# Nanobody variants against a RelE/ParE family toxin

The surface we are looking at is a strand near the target's N-terminus together with the helices beside it, a mix of exposed backbone, hydrophobic side chains and charged ones. It belongs to a RelE/ParE family toxin from a type II toxin-antitoxin system of Methanobacteriaceae, and the binder covering it is a nanobody.

The target sequence: MAYKIIIQPALKDKFDKLEHTNYKEYKMLSKKLEEMATHATIPLNHRKLFNEFEKPLLGYKWIEINDKILIFKLDQSKEVIHLYDYMPQKDIFRFKP

The starting nanobody: QVQLVETGGGLVQPGGSLRLSCTASGFTFGDYKMNWVRQAPGKGLEWLSGIFEGGKIIYYADSVKGRFTISRDNAKNTLYLQMNSLQPDDTAVYFCARKWPPSPSGDFAYWGQGTQVTVSS

This is the structural model for those sequences.
């Protein structure tokens, strides 16, 4: 079962900048996102990766990509993954939706 | 020669729907992200939606999220925009666009001639 990935507007600006400034990292990220969409079970099995989020950020999850973290929400009923941010792991406590 | 040809525009009443198509030639369509943009009378270009090469990774502008759906069929070299719940503010010329490769080989935007969408009672 294949999911769709919807990138939130604020993250689009980061991805556009990355595409321009570091095309190699951008291509690797794009490939991993495609794999994530194709293999929807990956987000469902990443409970360990989101243990650090508390209220009011309940429901947000993250995974490690390229020594950074990708922050997302999963909507299983619509088979959609909403991407919110991509940042160095050291900055995770600065995340605001 | 890169060519993008938009079709499917027309006159619709408020609340109506249209499906736009964009047929691409002159490049390997499946290797590129594609976008829809529009230009309302007397205004600048407004980016609406983008879709990655594989058709699974999608962006929407807030102004169209929930109403418009972007898709692509790489076997047919065709990009689509399903537009629902159209309102007079959606009146514009709609373009499909290959934004640009971000690589050192150049940063070009390619656009078709556009297709007119008019939402009026």
């Amino acid at each position: 079962m294949a999911y769709k990935i919807i990138i939130q507007p604020a993250l689009k600006d980061k991805f556009d900048k990355l595409e321009h400034t570091n095309y190699k990292e951008y291509k690797m990220l794009s490939k991993k996102l495609e794999e994530m969409a194709t293999h929807a079970t990956i987000p469902l099995n990443h409970r360990k990766l989101f243990n650090e989020f508390e209220k009011p950020l309940l429901g947000y999850k993250w995974i490690e990509i390229n020594d950074k973290i990708l922050i997302f929400k999963l909507d299983q009923s619509k088979e959609v993954i909403h991407l919110y941010d991509y940042m160095p792991q050291k900055d995770i406590f600065r995340f605001k939706p | 020669q890169v060519q993008l040809v938009e079709t499917g525009g027309g006159l619709v009443q408020p609340g109506g729907s249209l499906r736009l198509s964009c047929t691409a030639s002159g490049f390997t369509f499946g290797d590129y992200k594609m976008n829809w943009v529009r230009q309302a009378p007397g205004k600048g270009l407004e980016w609406l939606s983008g879709i990655f090469e594989g058709g699974k990774i999608i962006y929407y502008a807030d102004s169209v999220k929930g109403r418009f759906t972007i898709s692509r069929d790489n076997a047919k070299n065709t990009l689509y925009l399903q537009m629902n719940s159209l309102q007079p503010d959606d009146t514009a010329v709609y373009f499909c666009a290959r934004k640009w490769p971000p690589s050192p080989s150049g940063d070009f935007a390619y656009w078709g001639q556009g297709t007119q969408v008019t939402v009026s009672s």

Every structure and effect on binding here comes from a prediction model, so take them as plausible guesses rather than measurements. Numbering runs sequentially along each chain, not by an antibody scheme.

We will go through a ranked series of variants, comparing each with the parent sequence, the best design up to that point. Swapped residues are always the nanobody's, and the residues they touch are the target's.

Design 1. We begin in CDR2 with F52S/G54Y/I58M. F52 rests on the target's Y26 and S30, G54 grazes E34, and I58 pairs its backbone with I5 and I7. Predicted affinity is far lower. No reliable pose emerges, so we have no new contacts to inspect. Losing the aromatic ring at 52 is a plausible cause, but we cannot separate it from the other swaps.

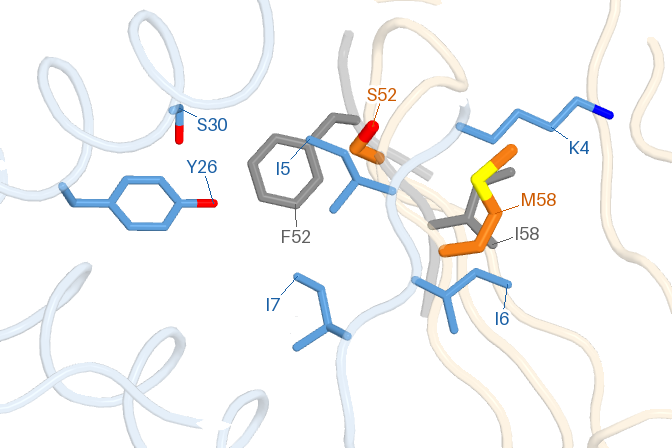
I58M and F52S near the target's I5, I7, Y26 and S30, with old side chains in gray, new ones in orange and target residues in blue. These views use one predicted model apiece and draw its polar contacts as dashes; the text counts only contacts that most of the models share.

Design 2. I58K/P102I changes that same strand-pairing isoleucine, along with a CDR3 proline that only brushes H20. The result is a much lower predicted affinity, and the nanobody cannot be placed with confidence. A charge beside the paired strands or a branched side chain in the loop might be responsible.

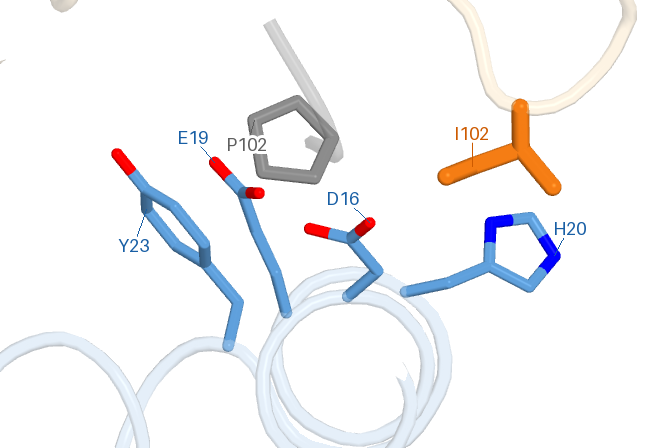
P102I near the target's D16, E19, H20 and Y23, with the variant laid onto the parent's pose.

Design 3. Now take K33M/G55Q. K33, in CDR1, forms a salt bridge with E19 and a hydrogen bond to Y26, while the backbone of G55 bonds to K4. Predicted affinity is again far lower, with no dependable pose. Methionine cannot supply lysine's polar contacts, and glutamine may suit the CDR2 turn less well than glycine, though neither idea is tested alone.

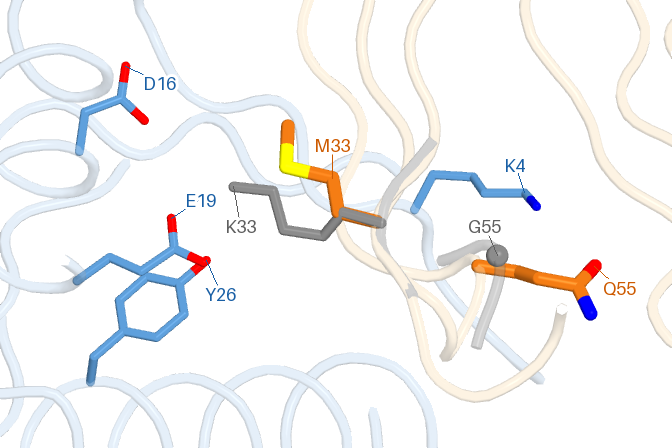
K33M and G55Q overlaid on the parent's pose, beside the target's K4, D16, E19 and Y26.

Design 4. G54L/I58L puts leucine in place of the glycine near E34 and the isoleucine paired with I5 and I7. Predicted affinity is about the same, so we keep the starting sequence as parent. L54 now leans on E34, and L58 meets K4 while preserving the backbone pairing. Elsewhere, the nanobody's K33 loses its bonds to E19 and Y26, so the gains and losses may cancel.

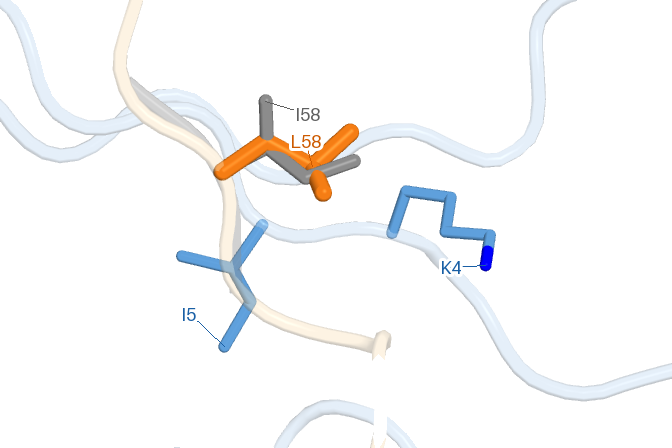
I58L beside the target's K4 and I5.

Design 5. P102G/S105P removes one CDR3 proline and introduces another. P102 lightly touches H20, and S105 has no steady partner. Predicted affinity comes out far higher, and this becomes the parent sequence. The backbone of G102 hydrogen-bonds to E19 and H20, and P105 sits against D16. The nanobody's F52 also reaches L33, while its K33 trades polar bonds for packing on Y26. Glycine frees the backbone and proline restrains it, so together they may shape the loop to fit the helix.

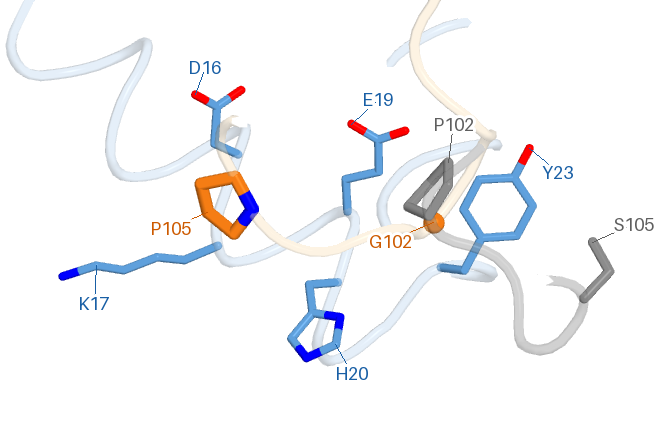
P102G and S105P with the target's D16, K17, E19, H20 and Y23.

Design 6. On that background comes F52W/G55D/G102R. F52 now lies against I7, S30 and L33, and the glycines bond through their backbones, G55 to K4 and G102 to E19 and H20. Predicted affinity is higher, and all three swaps pass into the parent sequence. W52 spreads across F15, Y26, S30 and L33. The backbone bonds survive, while D55 adds a salt bridge to K4 and R102 lies along E19 and Y23. The nanobody's K33 also recovers its bonds to E19 and Y26. A broader ring, a complementary charge and a long side chain against the helix could each help, but we cannot divide the credit.

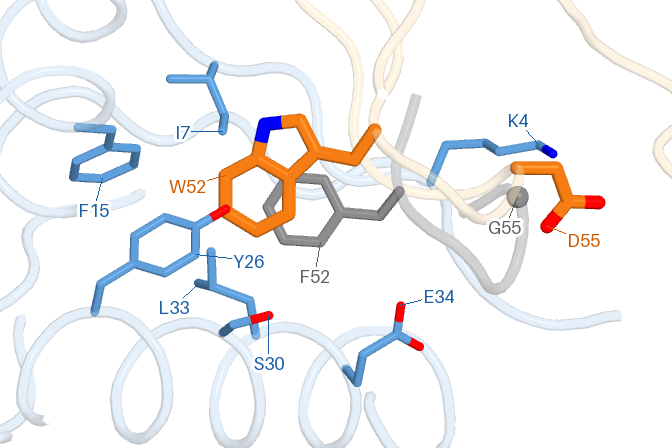
F52W and G55D among the target's K4, F15, Y26, S30 and L33.

Design 7. I58T/Y59M alters neighbors in CDR2: I58 pairs with the target's strand, and Y59 rests on I7 and K12. Here predicted affinity is far lower, and the model settles on no trustworthy pose. My inference is that losing the tyrosine ring, perhaps along with hydrophobic bulk at 58, leaves the strand pairing poorly supported.

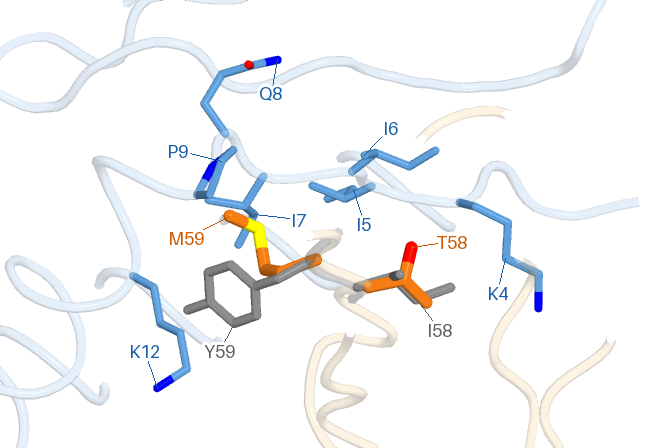
I58T and Y59M laid onto the parent's pose, along the target's K4 through P9 and K12.

Design 8. Consider K33E/D55G/I58L. K33 and D55 make salt bridges with E19 and K4 respectively, and I58 bonds to the strand. Predicted affinity is lower. E33 finds a salt bridge with K12 but sits near the like-charged D16, and the nanobody's K99 takes over at E19. G55 keeps only its backbone bond, while L58 stays paired and touches K4. Since I58L was tolerated in design 4, the charge changes are the likelier cause.

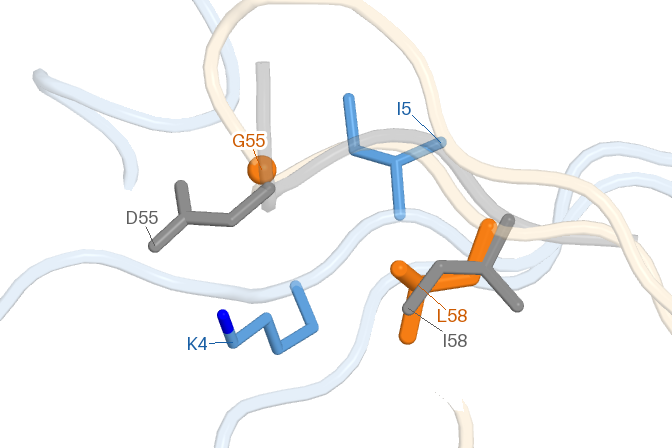
I58L and D55G next to the target's K4 and I5.

Design 9. D55G/R102G/G106T restores two glycines and replaces another. D55 bridges to K4, R102 engages E19, H20 and Y23, and G106 skims D16. This gives a much lower predicted affinity. The bridge to K4 goes, neither G102 nor T106 holds a steady contact, and the nanobody's P105 leaves D13 and K17. Glycine at 102 did bond to the helix in design 5, so threonine at 106 may be helping to displace the loop.

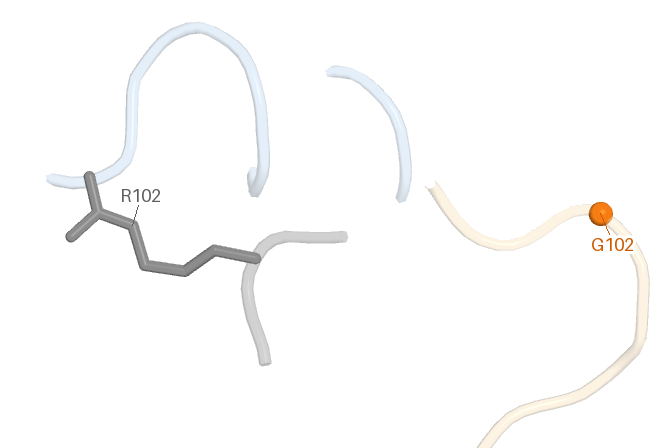
R102G with the old binder laid onto the new pose and no target residue near enough to draw.

Design 10. With D55T/I58T/Y59N we change the aspartate facing K4, the strand-pairing isoleucine and the tyrosine over I7 and K12. Predicted affinity ends up far lower. T58 still pairs with the strand, but T55 merely grazes E34, and N59 retains K12 without I7. The nanobody's R102 also lets go of E19. Backbone pairing alone seems insufficient without the surrounding side-chain contacts.

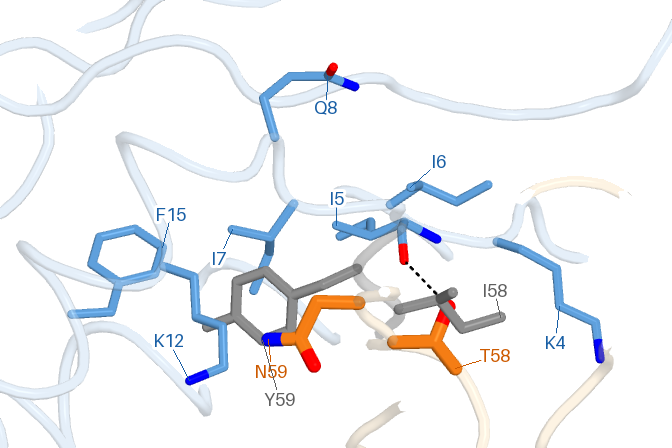
I58T and Y59N with the target's I5, I7, K12 and F15.

Design 11. In K56V/I58V/R102T, K56 starts out paired with I5 and lying against A2 and A37, I58 continues the pairing, and R102 holds E19, H20 and Y23. Predicted affinity is lower by a wide margin. Both valines preserve the backbone bonds, with V56 touching I5 and E34 and V58 touching I6. T102, however, has no steady contact, and the nanobody's P104 comes off H20. That points toward a loosened CDR3, without clearing the valines.

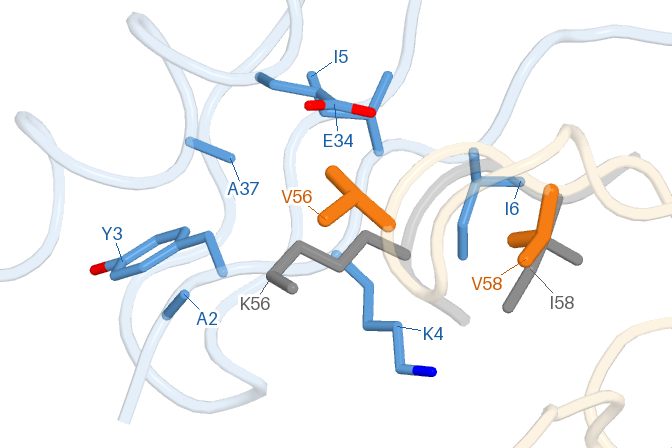
K56V and I58V beside the target's A2, I5, I6, E34 and A37.

Design 12. N35T/R102K/S103D combines a swap of the arginine on the helix with two at lightly touching positions, N35 near K12 and S103 near D16 and H20. We get a far lower predicted affinity. T35 has no stable partner, and K102 and D103 only brush H20. Positive charge at 102 is apparently not enough here. Arginine's flat guanidinium group may matter, or the new aspartate may be unwelcome beside an acidic stretch of helix.

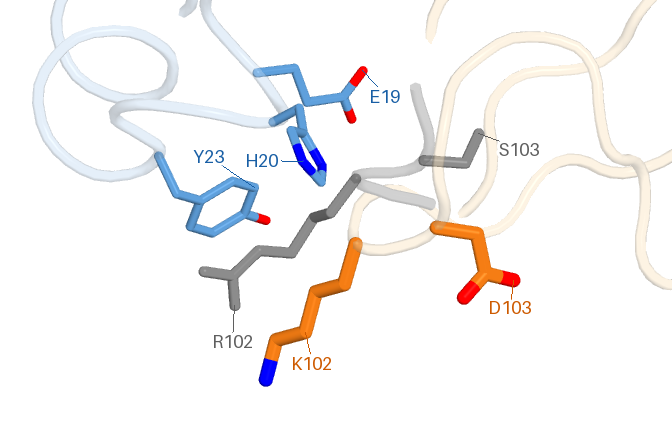
R102K and S103D near the target's E19, H20 and Y23.

Design 13. Next is N35S/D55T/I57L. N35 just reaches K12, D55 bonds to K4, and I57 nestles against I7 and L33. Predicted affinity is much lower. S35 makes no steady contact, T55 gives up K4, and L57 shifts to I5, L33 and E34. The nanobody's W52 loses its packing on Y26 and S30, though it gains a hydrogen bond to Y26. Leucine's different branching may disturb this hydrophobic cluster, on top of the lost salt bridge.

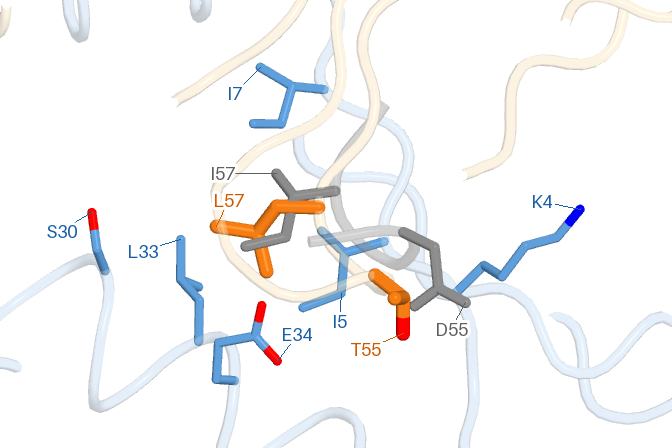
I57L and D55T among the target's K4, I5, I7, L33 and E34.

Design 14. P101R/R102V effectively moves the arginine back one place. P101 scarcely touches E19, whereas R102 bonds to E19 and H20 and rests on Y23. Predicted affinity is far lower, with no convincing pose to explain why. Removing a proline and adding a branched valine could well change the loop's shape.

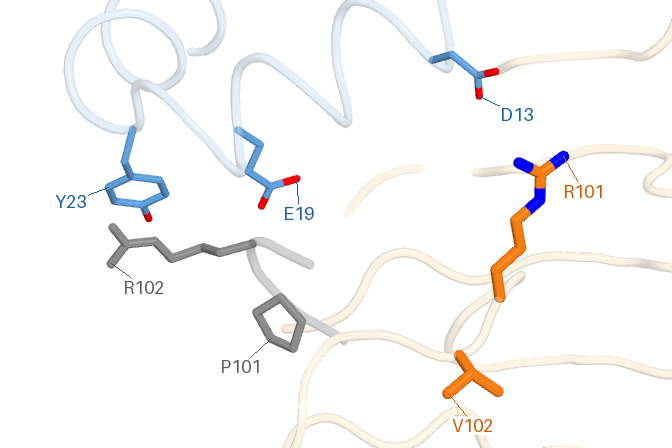
P101R and R102V superimposed on the parent's pose, with the target's D13, E19 and Y23.

Design 15. W52N/R102S/P104H involves both CDR2 and CDR3. W52 covers F15, Y26, S30 and L33, R102 lies along E19 and Y23, and P104 sits on H20. The variant has a far lower predicted affinity. N52 hardly reaches Y26 and S30, S102 has no lasting contact, and H104 only skims H20. A small polar residue probably cannot cover the patch that tryptophan does, and CDR3 loses packing at the same time.

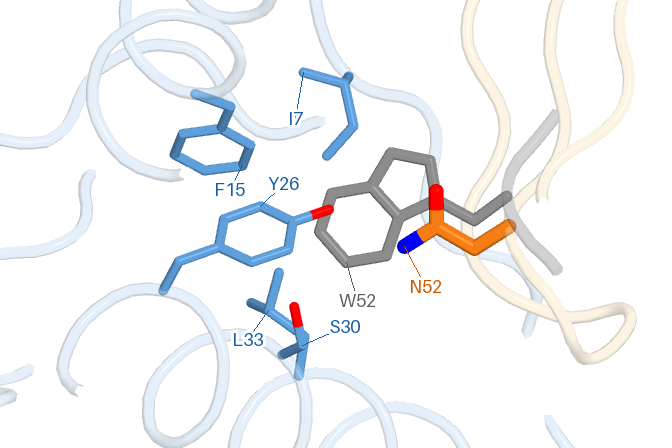
W52N facing the target's I7, F15, Y26, S30 and L33.

Design 16. Y59L/R102S replaces the tyrosine on I7 and K12 and the arginine at E19, H20 and Y23. Predicted affinity is much lower, and the pose is too uncertain to read. Both replacements are shorter, so they may withdraw packing from separate parts of the site at once.

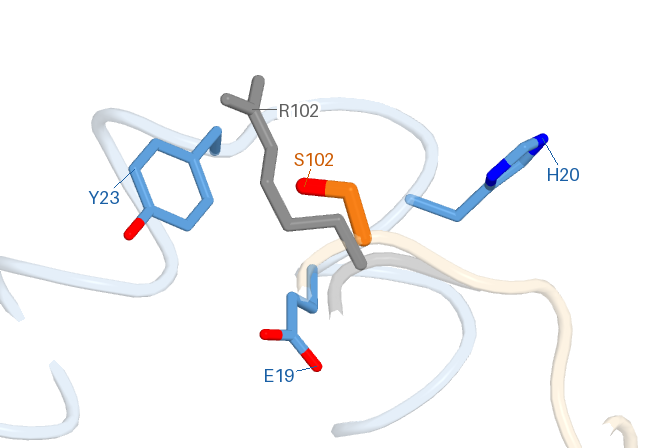
R102S with the target's E19, H20 and Y23.

Design 17. K33Y/W52S/K99H makes a swap in each CDR. K33 bonds to E19 and Y26, W52 covers the patch around F15 and L33, and K99 leans on D16. Predicted affinity is far lower, again without a reliable pose. As in designs 1 and 15, a small polar residue at 52 is a suspect, although removing lysines that face acidic residues could also contribute.

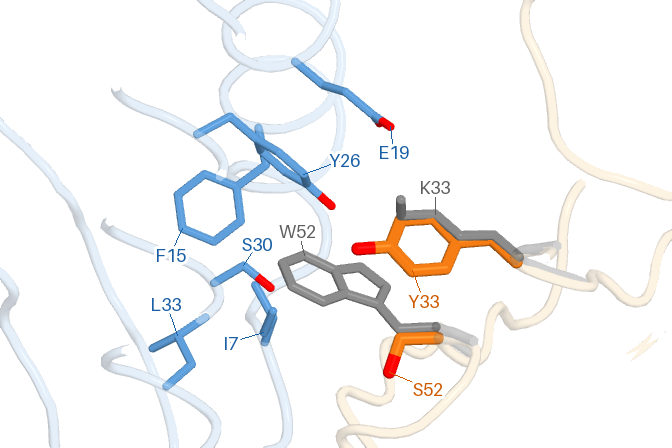
K33Y and W52S laid onto the parent's pose, near the target's F15, E19, Y26, S30 and L33.

The best of the series is therefore design 6, which differs from the start by F52W/G55D/P102R/S105P. Its predicted affinity is far higher than the starting nanobody's, and its modelled interface is moderately confident.

Its sequence: QVQLVETGGGLVQPGGSLRLSCTASGFTFGDYKMNWVRQAPGKGLEWLSGIWEGDKIIYYADSVKGRFTISRDNAKNTLYLQMNSLQPDDTAVYFCARKWPRSPPGDFAYWGQGTQVTVSS

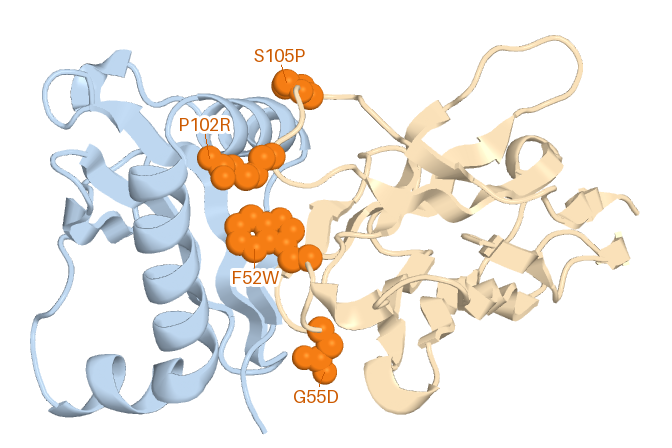
The whole final complex, with the target in pale blue, the nanobody in pale orange and side chains that differ from the start as orange spheres.

So what does this target want from a binder? Along the strand, the predictions favor a CDR2 whose positions 56 and 58 pair backbone to backbone with the target's I5 and I7. They favor hydrophobic support around that pairing: isoleucine at 57, isoleucine or perhaps leucine at 58, tyrosine at 59, and a large aromatic at 52 over the target's F15, Y26 and L33. The preferred charges are complementary, with the nanobody's D55 facing K4 and its K33 facing E19.

Along the helix, they favor a CDR3 that bonds through the backbone at 102 to the target's E19 and H20, preferably with arginine there to lie on Y23, and with prolines at 104 and 105 resting on the helical surface.

Because the swaps always come in groups, these preferences are inferences. With that caution, the predictions argue against small polar residues at 52, giving up the ring at 59, removing or reversing the charges at 33 and 55, and CDR3 swaps that draw the loop away from the helix.